Reading side-chain changes in a minibinder for a Micromonospora sigma factor domain

The surface this binder covers is mostly helical. Leucines and valines form a nonpolar strip, with glutamates and arginines around it and loops alongside. It belongs to an RNA polymerase sigma factor 70 region 4 type 2 domain-containing protein from Micromonospora, and the 77-residue minibinder meets it with two helices. All structures and outcomes here are predicted by computation, and none is measured.

Target sequence: MTEPTFAYPTVMDAEGVDARELARLVGRLPKMPPVQRAKAARELVDVAKRVLSLTADEAVVEALQSMTYKALAAELGTSEASVNKAVSRHRNPGMRDRRKS

Starting binder: SNEDDRDLIAYLKDYIRLLRGIVRHLEGMRARRAARGASPEDPFQKWLAKEIAGLKGKIRKAKEAIARLEAAVRARS

Each variant is made from the working design, the best so far, and compared with it. Changes always refer to the binder.

What does D14E+G21L do in the first helix? Prediction: it ranks far worse, with no reliable bound arrangement. Binder Asp14 normally forms salt bridges with target Arg24 and Arg28, while binder Gly21 grazes target Gly16. A longer acid may misplace the charge, or leucine may crowd the target loop, but the two effects cannot be separated.

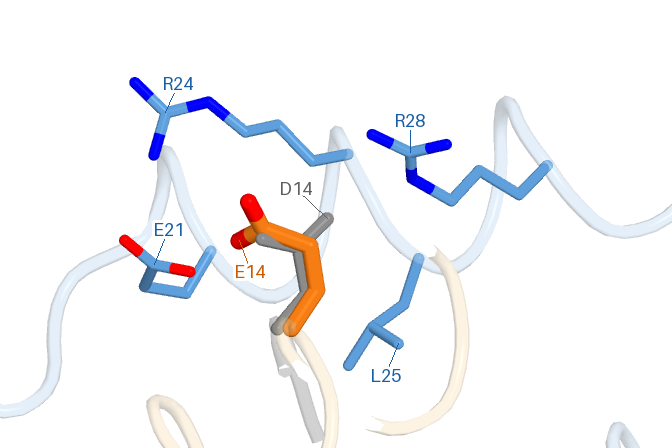
D14E beside target Glu21, Arg24, Leu25 and Arg28, with the old side chain gray, the new one orange and target residues blue. The close-ups each come from a single predicted structure, whose polar contacts are dashed; the text follows the consensus of the predictions, so the two can differ.

How does A10M+Y11L+D14G+F44Y fare? Prediction: this variant ranks far worse, and its placement is uncertain. It removes the Asp14 salt bridges and the binder's Tyr11 ring, which rests on target Leu25, Arg28, Met32 and Ala40. Glycine can also loosen a helix. Any of the four changes could contribute.

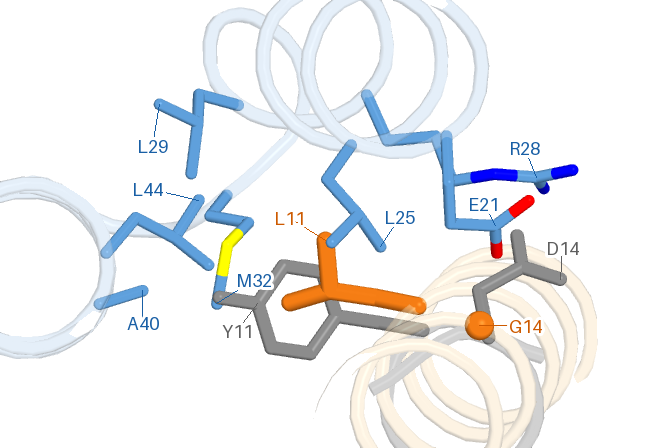
Y11L and D14G near target Leu25, Arg28, Met32 and Ala40.

What about F44I alone, in the second helix? Prediction: the design ranks far worse. Binder Phe44 lies against target Leu54, His90 and Pro93, and with isoleucine no convincing complex emerges. Both residues are hydrophobic, so the site probably needs the reach and flat face of a ring.

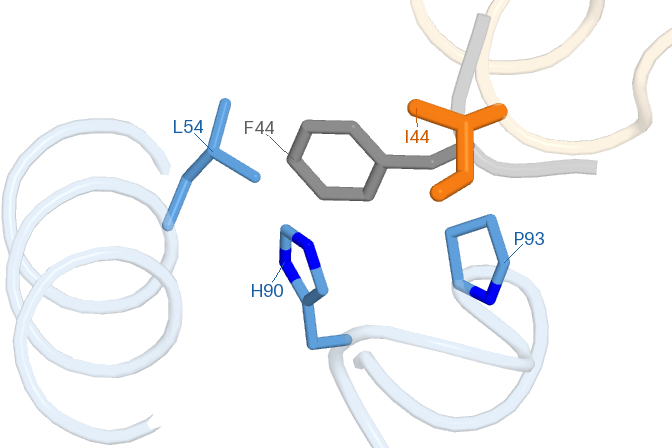
F44I with target Leu54, His90 and Pro93.

Where does H25W, a larger ring on the first helix, land? Prediction: it ranks worse. Binder His25 touches target Glu15 and Gly16 and hydrogen-bonds to Thr55. Tryptophan instead leans on target Val51, Leu54 and Thr55 without that bond, and binder Met29 loses target Leu54 and Glu58. The extra nonpolar surface apparently fails to repay those losses.

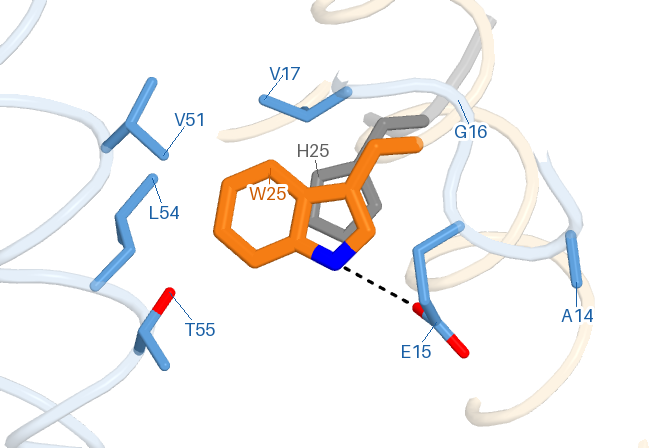
H25W among target Glu15, Gly16, Val51, Leu54 and Thr55.

What follows from L8F+R17K, both on the first helix? Prediction: the pair ranks better and becomes the working design. Binder Leu8 only brushes target Gln36, whereas Phe8 settles against Met32 and Gln36. Binder Lys17 still touches target Glu21, giving up arginine's salt bridge to it but also, in this model, the close approach to the positive target Arg24. Added packing or eased repulsion could explain the gain.

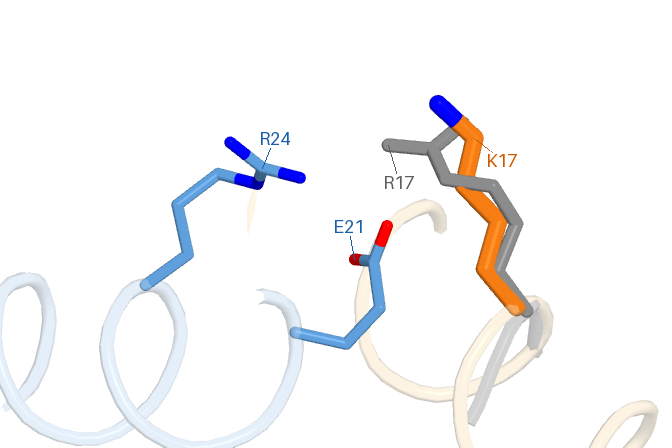
R17K next to target Glu21 and Arg24.

What happens when Y11F removes a hydroxyl? Prediction: the variant ranks worse. Binder Phe11 keeps tyrosine's partners and adds target Leu44, but the binder shifts. Despite a new backbone hydrogen bond to target Gly16, binder Met29, Phe44 and Trp47 lose packing against target Thr55, Glu58 and Asp97, respectively. The hydroxyl may help set the overall seating, although it shows no hydrogen bond to the target.

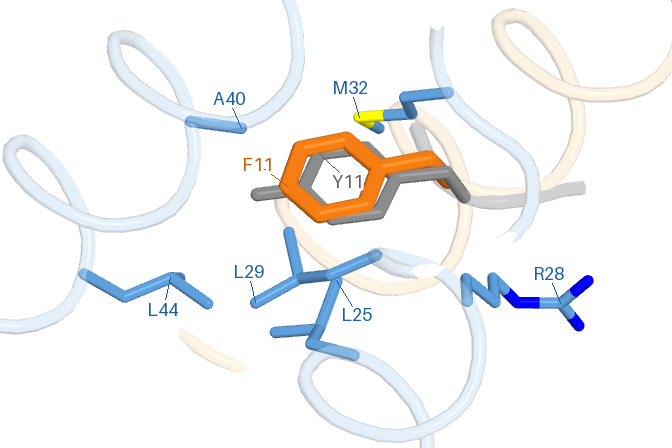
Y11F amid target Leu25, Arg28, Met32, Ala40 and Leu44.

How does D14H+L18R+L19G+E51W compare? Prediction: it ranks far worse, with no dependable docking. The binder gives up the acids that pair with target Arg24, Arg28 and Arg50, along with the leucines that cover target Leu25 and Val47. Charge pairing and nonpolar packing probably both suffer.

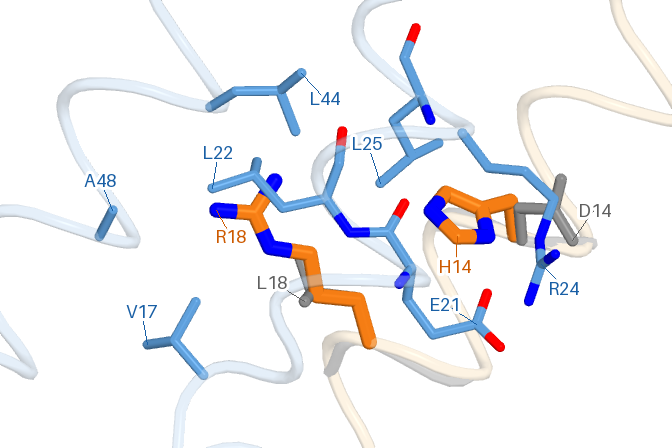
L18R and D14H overlaid on the working design's pose, near target Glu21, Leu22, Arg24 and Leu25.

What does the charge reversal K50D do on the second helix? Prediction: the ranking is about the same, and the change is not kept. Neither residue holds a lasting contact with the target, which may explain the tolerance. Packing elsewhere against target Asp18 and Asp97 slips without evident cost.

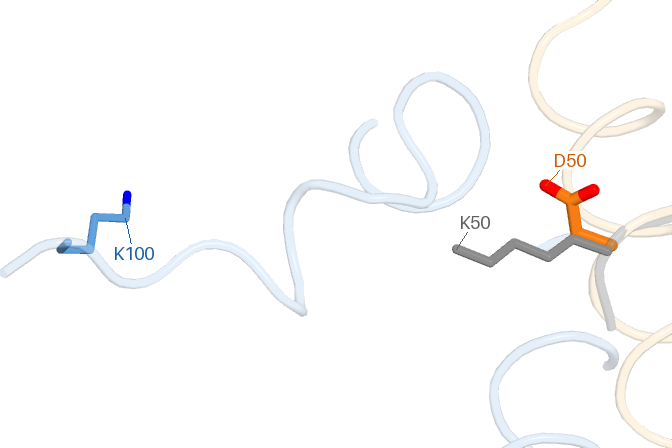
K50D with target Lys100.

And D7Q+R36Y, at opposite ends of the first helix? Prediction: together they rank far worse. Binder Gln7 makes fuller contact with target Lys31, but Tyr36 supplies nothing in place of the Arg36 salt bridge to target Glu58. Binder His25 also loses its hydrogen bond to target Thr55. The missing polar links are a plausible cause, though neither change is tested alone.

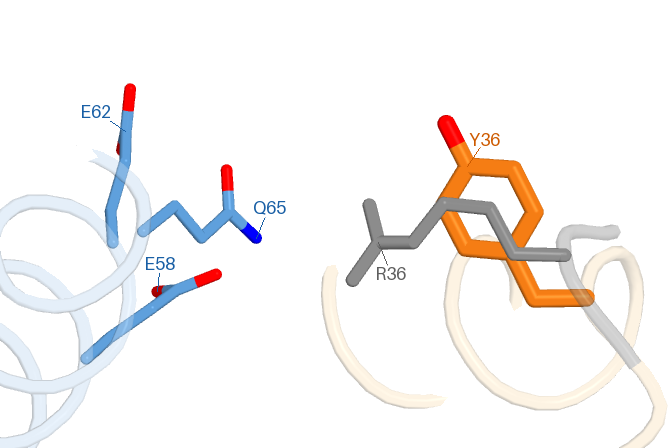
R36Y near target Glu58, Glu62 and Gln65.

Where does L18I+L26F+M29R+P43R rank? Prediction: far worse, and the binder finds no trustworthy position. In the working design, binder Leu18 meets target Asp18, Glu21 and Leu25, binder Met29 meets Leu54, Thr55 and Glu58, and binder Pro43 meets Pro93. New branching, bulk and charge could each disturb these fits.

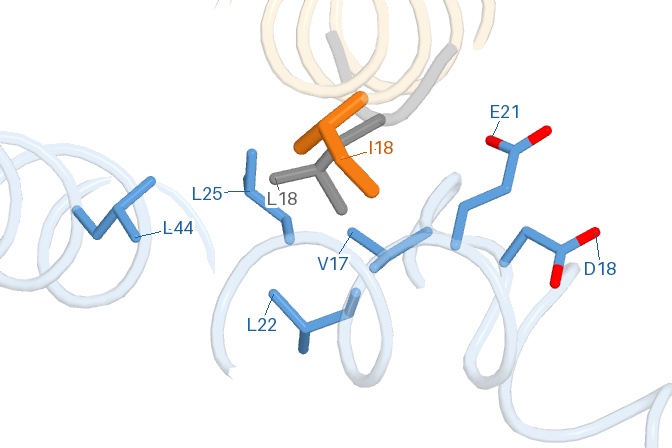
L18I among target Val17, Asp18, Glu21, Leu22 and Leu25.

What is the effect of D14T by itself? Prediction: it ranks worse. Threonine contacts target Glu21 and Leu25 but cannot form aspartate's salt bridges to Arg24 and Arg28. Removing the acid should ease repulsion from target Glu21, so the bridges seem to be worth more than that relief.

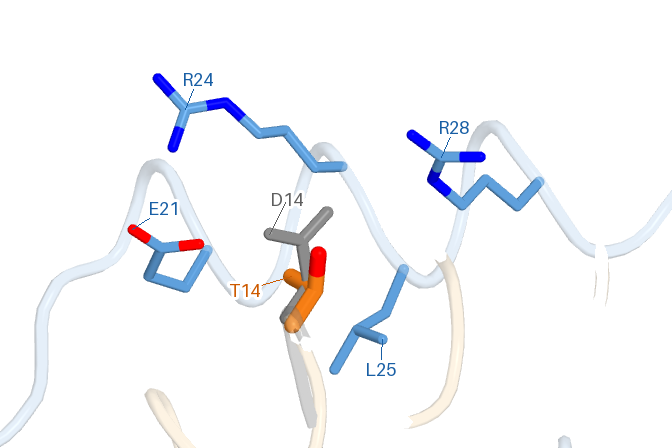
D14T facing target Glu21, Arg24, Leu25 and Arg28.

How does the design respond to I22A, midway along the first helix? Prediction: it ranks better, and Ala22 joins the working design. Isoleucine presses on target Val17 and Val51, while alanine only skims Gly16 and Val51. Elsewhere, binder Leu18, Trp47 and Glu51 gain contacts with target Leu22, Gly94 and Leu54, respectively. A smaller side chain here may let both helices settle more comfortably.

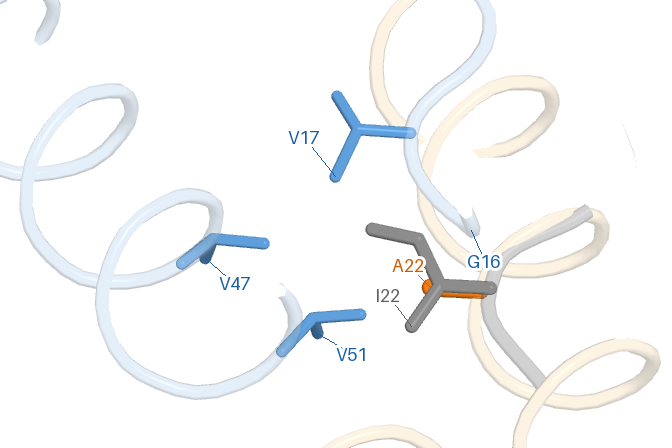
I22A beside target Gly16, Val17, Val47 and Val51.

What comes of D7A+Y15L+K17L+R36K? Prediction: the combination ranks far worse. Binder Tyr15 hydrogen-bonds to target Glu43 and lies against Leu44, and leucine trades both for target Leu25. Binder Lys36 keeps arginine's charge but not its salt bridge to target Glu58, and binder Asp14 loses its bridge to target Arg24. The cost may be shared among these polar losses.

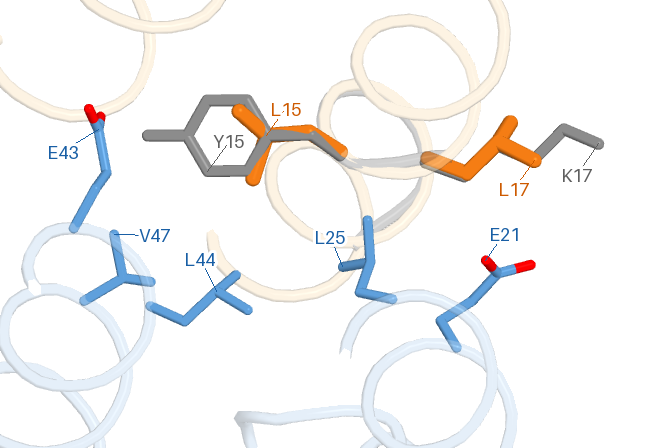
Y15L and K17L with target Glu21, Leu25, Glu43 and Leu44.

How does L55V do on the second helix? Prediction: it ranks far worse. Binder Leu55 lightly touches target Val47 and Val51, and the shorter valine keeps neither contact. The first helix's contacts also rearrange, with binder Met29 and Arg33 losing packing against target Glu58. The local loss hardly explains so large a drop, so leucine may also support the binder's own helices.

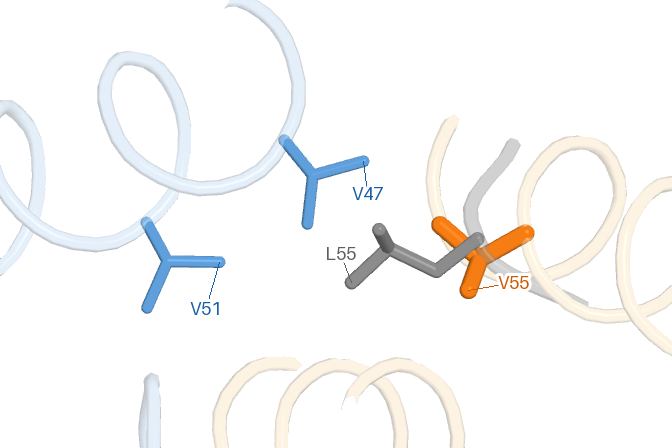
L55V opposite target Val47 and Val51.

What about A22T+F44T+K50R+E51R? Prediction: this set ranks far worse, without a credible bound structure. It enlarges position 22 and removes the Phe44 ring from target Leu54, Glu58 and His90. It also turns binder Glu51, the partner of target Arg50, into a positive residue that would likely repel it. No single cause is isolated.

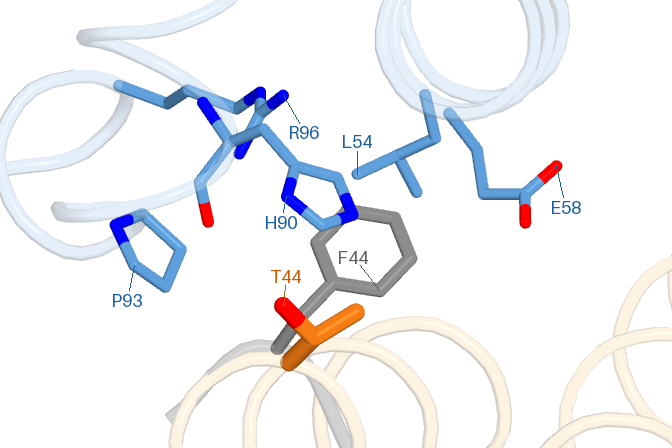
F44T overlaid on the working design's pose, near target Leu54, Glu58, His90 and Pro93.

What if E51D keeps the charge and shortens the side chain? Prediction: the result ranks far worse. Aspartate still bridges to target Arg50, but it loses glutamate's contact with target Leu54 and sits near the negative target Asp97. Binder Arg33 also loses its salt bridge to target Glu58. Length appears to matter here along with charge.

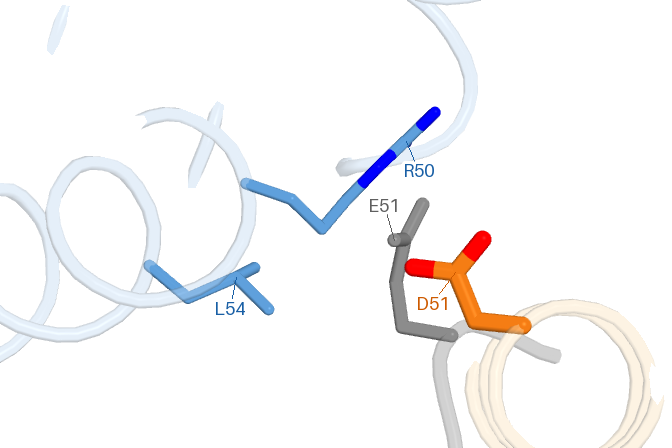
E51D alongside target Arg50 and Leu54.

How does F8L+R30Y+W47Q+A62S fare? Prediction: it ranks better, and all four changes are kept. Position 8 returns to a leucine that grazes target Gln36. Binder Trp47 spreads over target Leu54, Pro93, Gly94, Arg96 and Asp97, whereas Gln47 retains only Pro93. Positions 30 and 62 have no persistent target contact before or after. Binder Tyr15, His25 and Glu51 gain packing against target Leu25, Glu15 and Arg50, respectively, which suggests improved seating, but the contacts do not reveal which change is responsible.

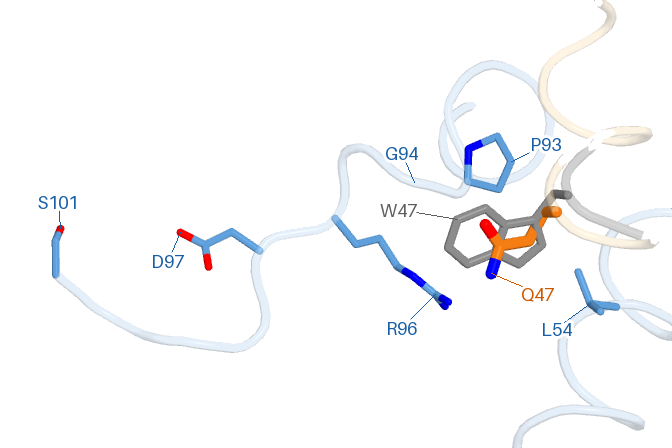
W47Q near target Leu54, Pro93, Gly94, Arg96 and Asp97.

This last variant is the best overall. It ranks far better than the start, and its interface is predicted with confidence. With position 8 back at leucine, its net changes are R17K+I22A+R30Y+W47Q+A62S.

Final binder: SNEDDRDLIAYLKDYIKLLRGAVRHLEGMYARRAARGASPEDPFQKQLAKEIAGLKGKIRKSKEAIARLEAAVRARS

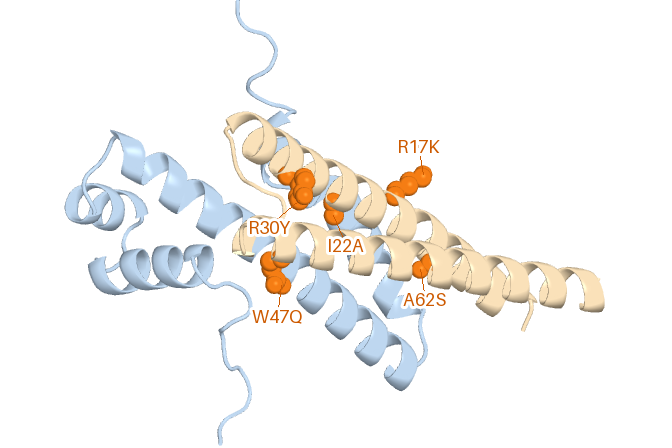
The final complex, with the target pale blue, the binder pale orange and side chains that differ from the start as orange spheres.

The predictions favor a binder that covers the nonpolar strip and pairs with the charges around it. On the first helix, that means Tyr11 and Leu18 against target Leu25, Leu19 against target Val47, and Met29 against target Thr55 and Glu58. Binder Tyr15 and His25 add hydrogen bonds to target Glu43 and Thr55. On the second helix, the favored residues are Phe44, with its ring against target Leu54 and His90, and leucine over valine at position 55.

Among the charges, the predictions favor binder Asp14 facing target Arg24 and Arg28, and a full-length glutamate at position 51 facing target Arg50. Binder Arg33 and Lys58 pair with target Glu58 and Glu43 in the final model. Binder Arg36 also looks worth keeping, though it is only ever replaced alongside other changes.

More contact at one position is not always better: alanine outranks isoleucine at 22, histidine outranks tryptophan at 25, and the best design does without tryptophan at 47. The predictions argue against bulk at 22 and 25, neutralizing Asp14 and removing the Phe44 ring. They also warn against assuming that similar residues are interchangeable, since Y11F, E51D and L55V each rank lower and disturb modelled contacts elsewhere in the interface.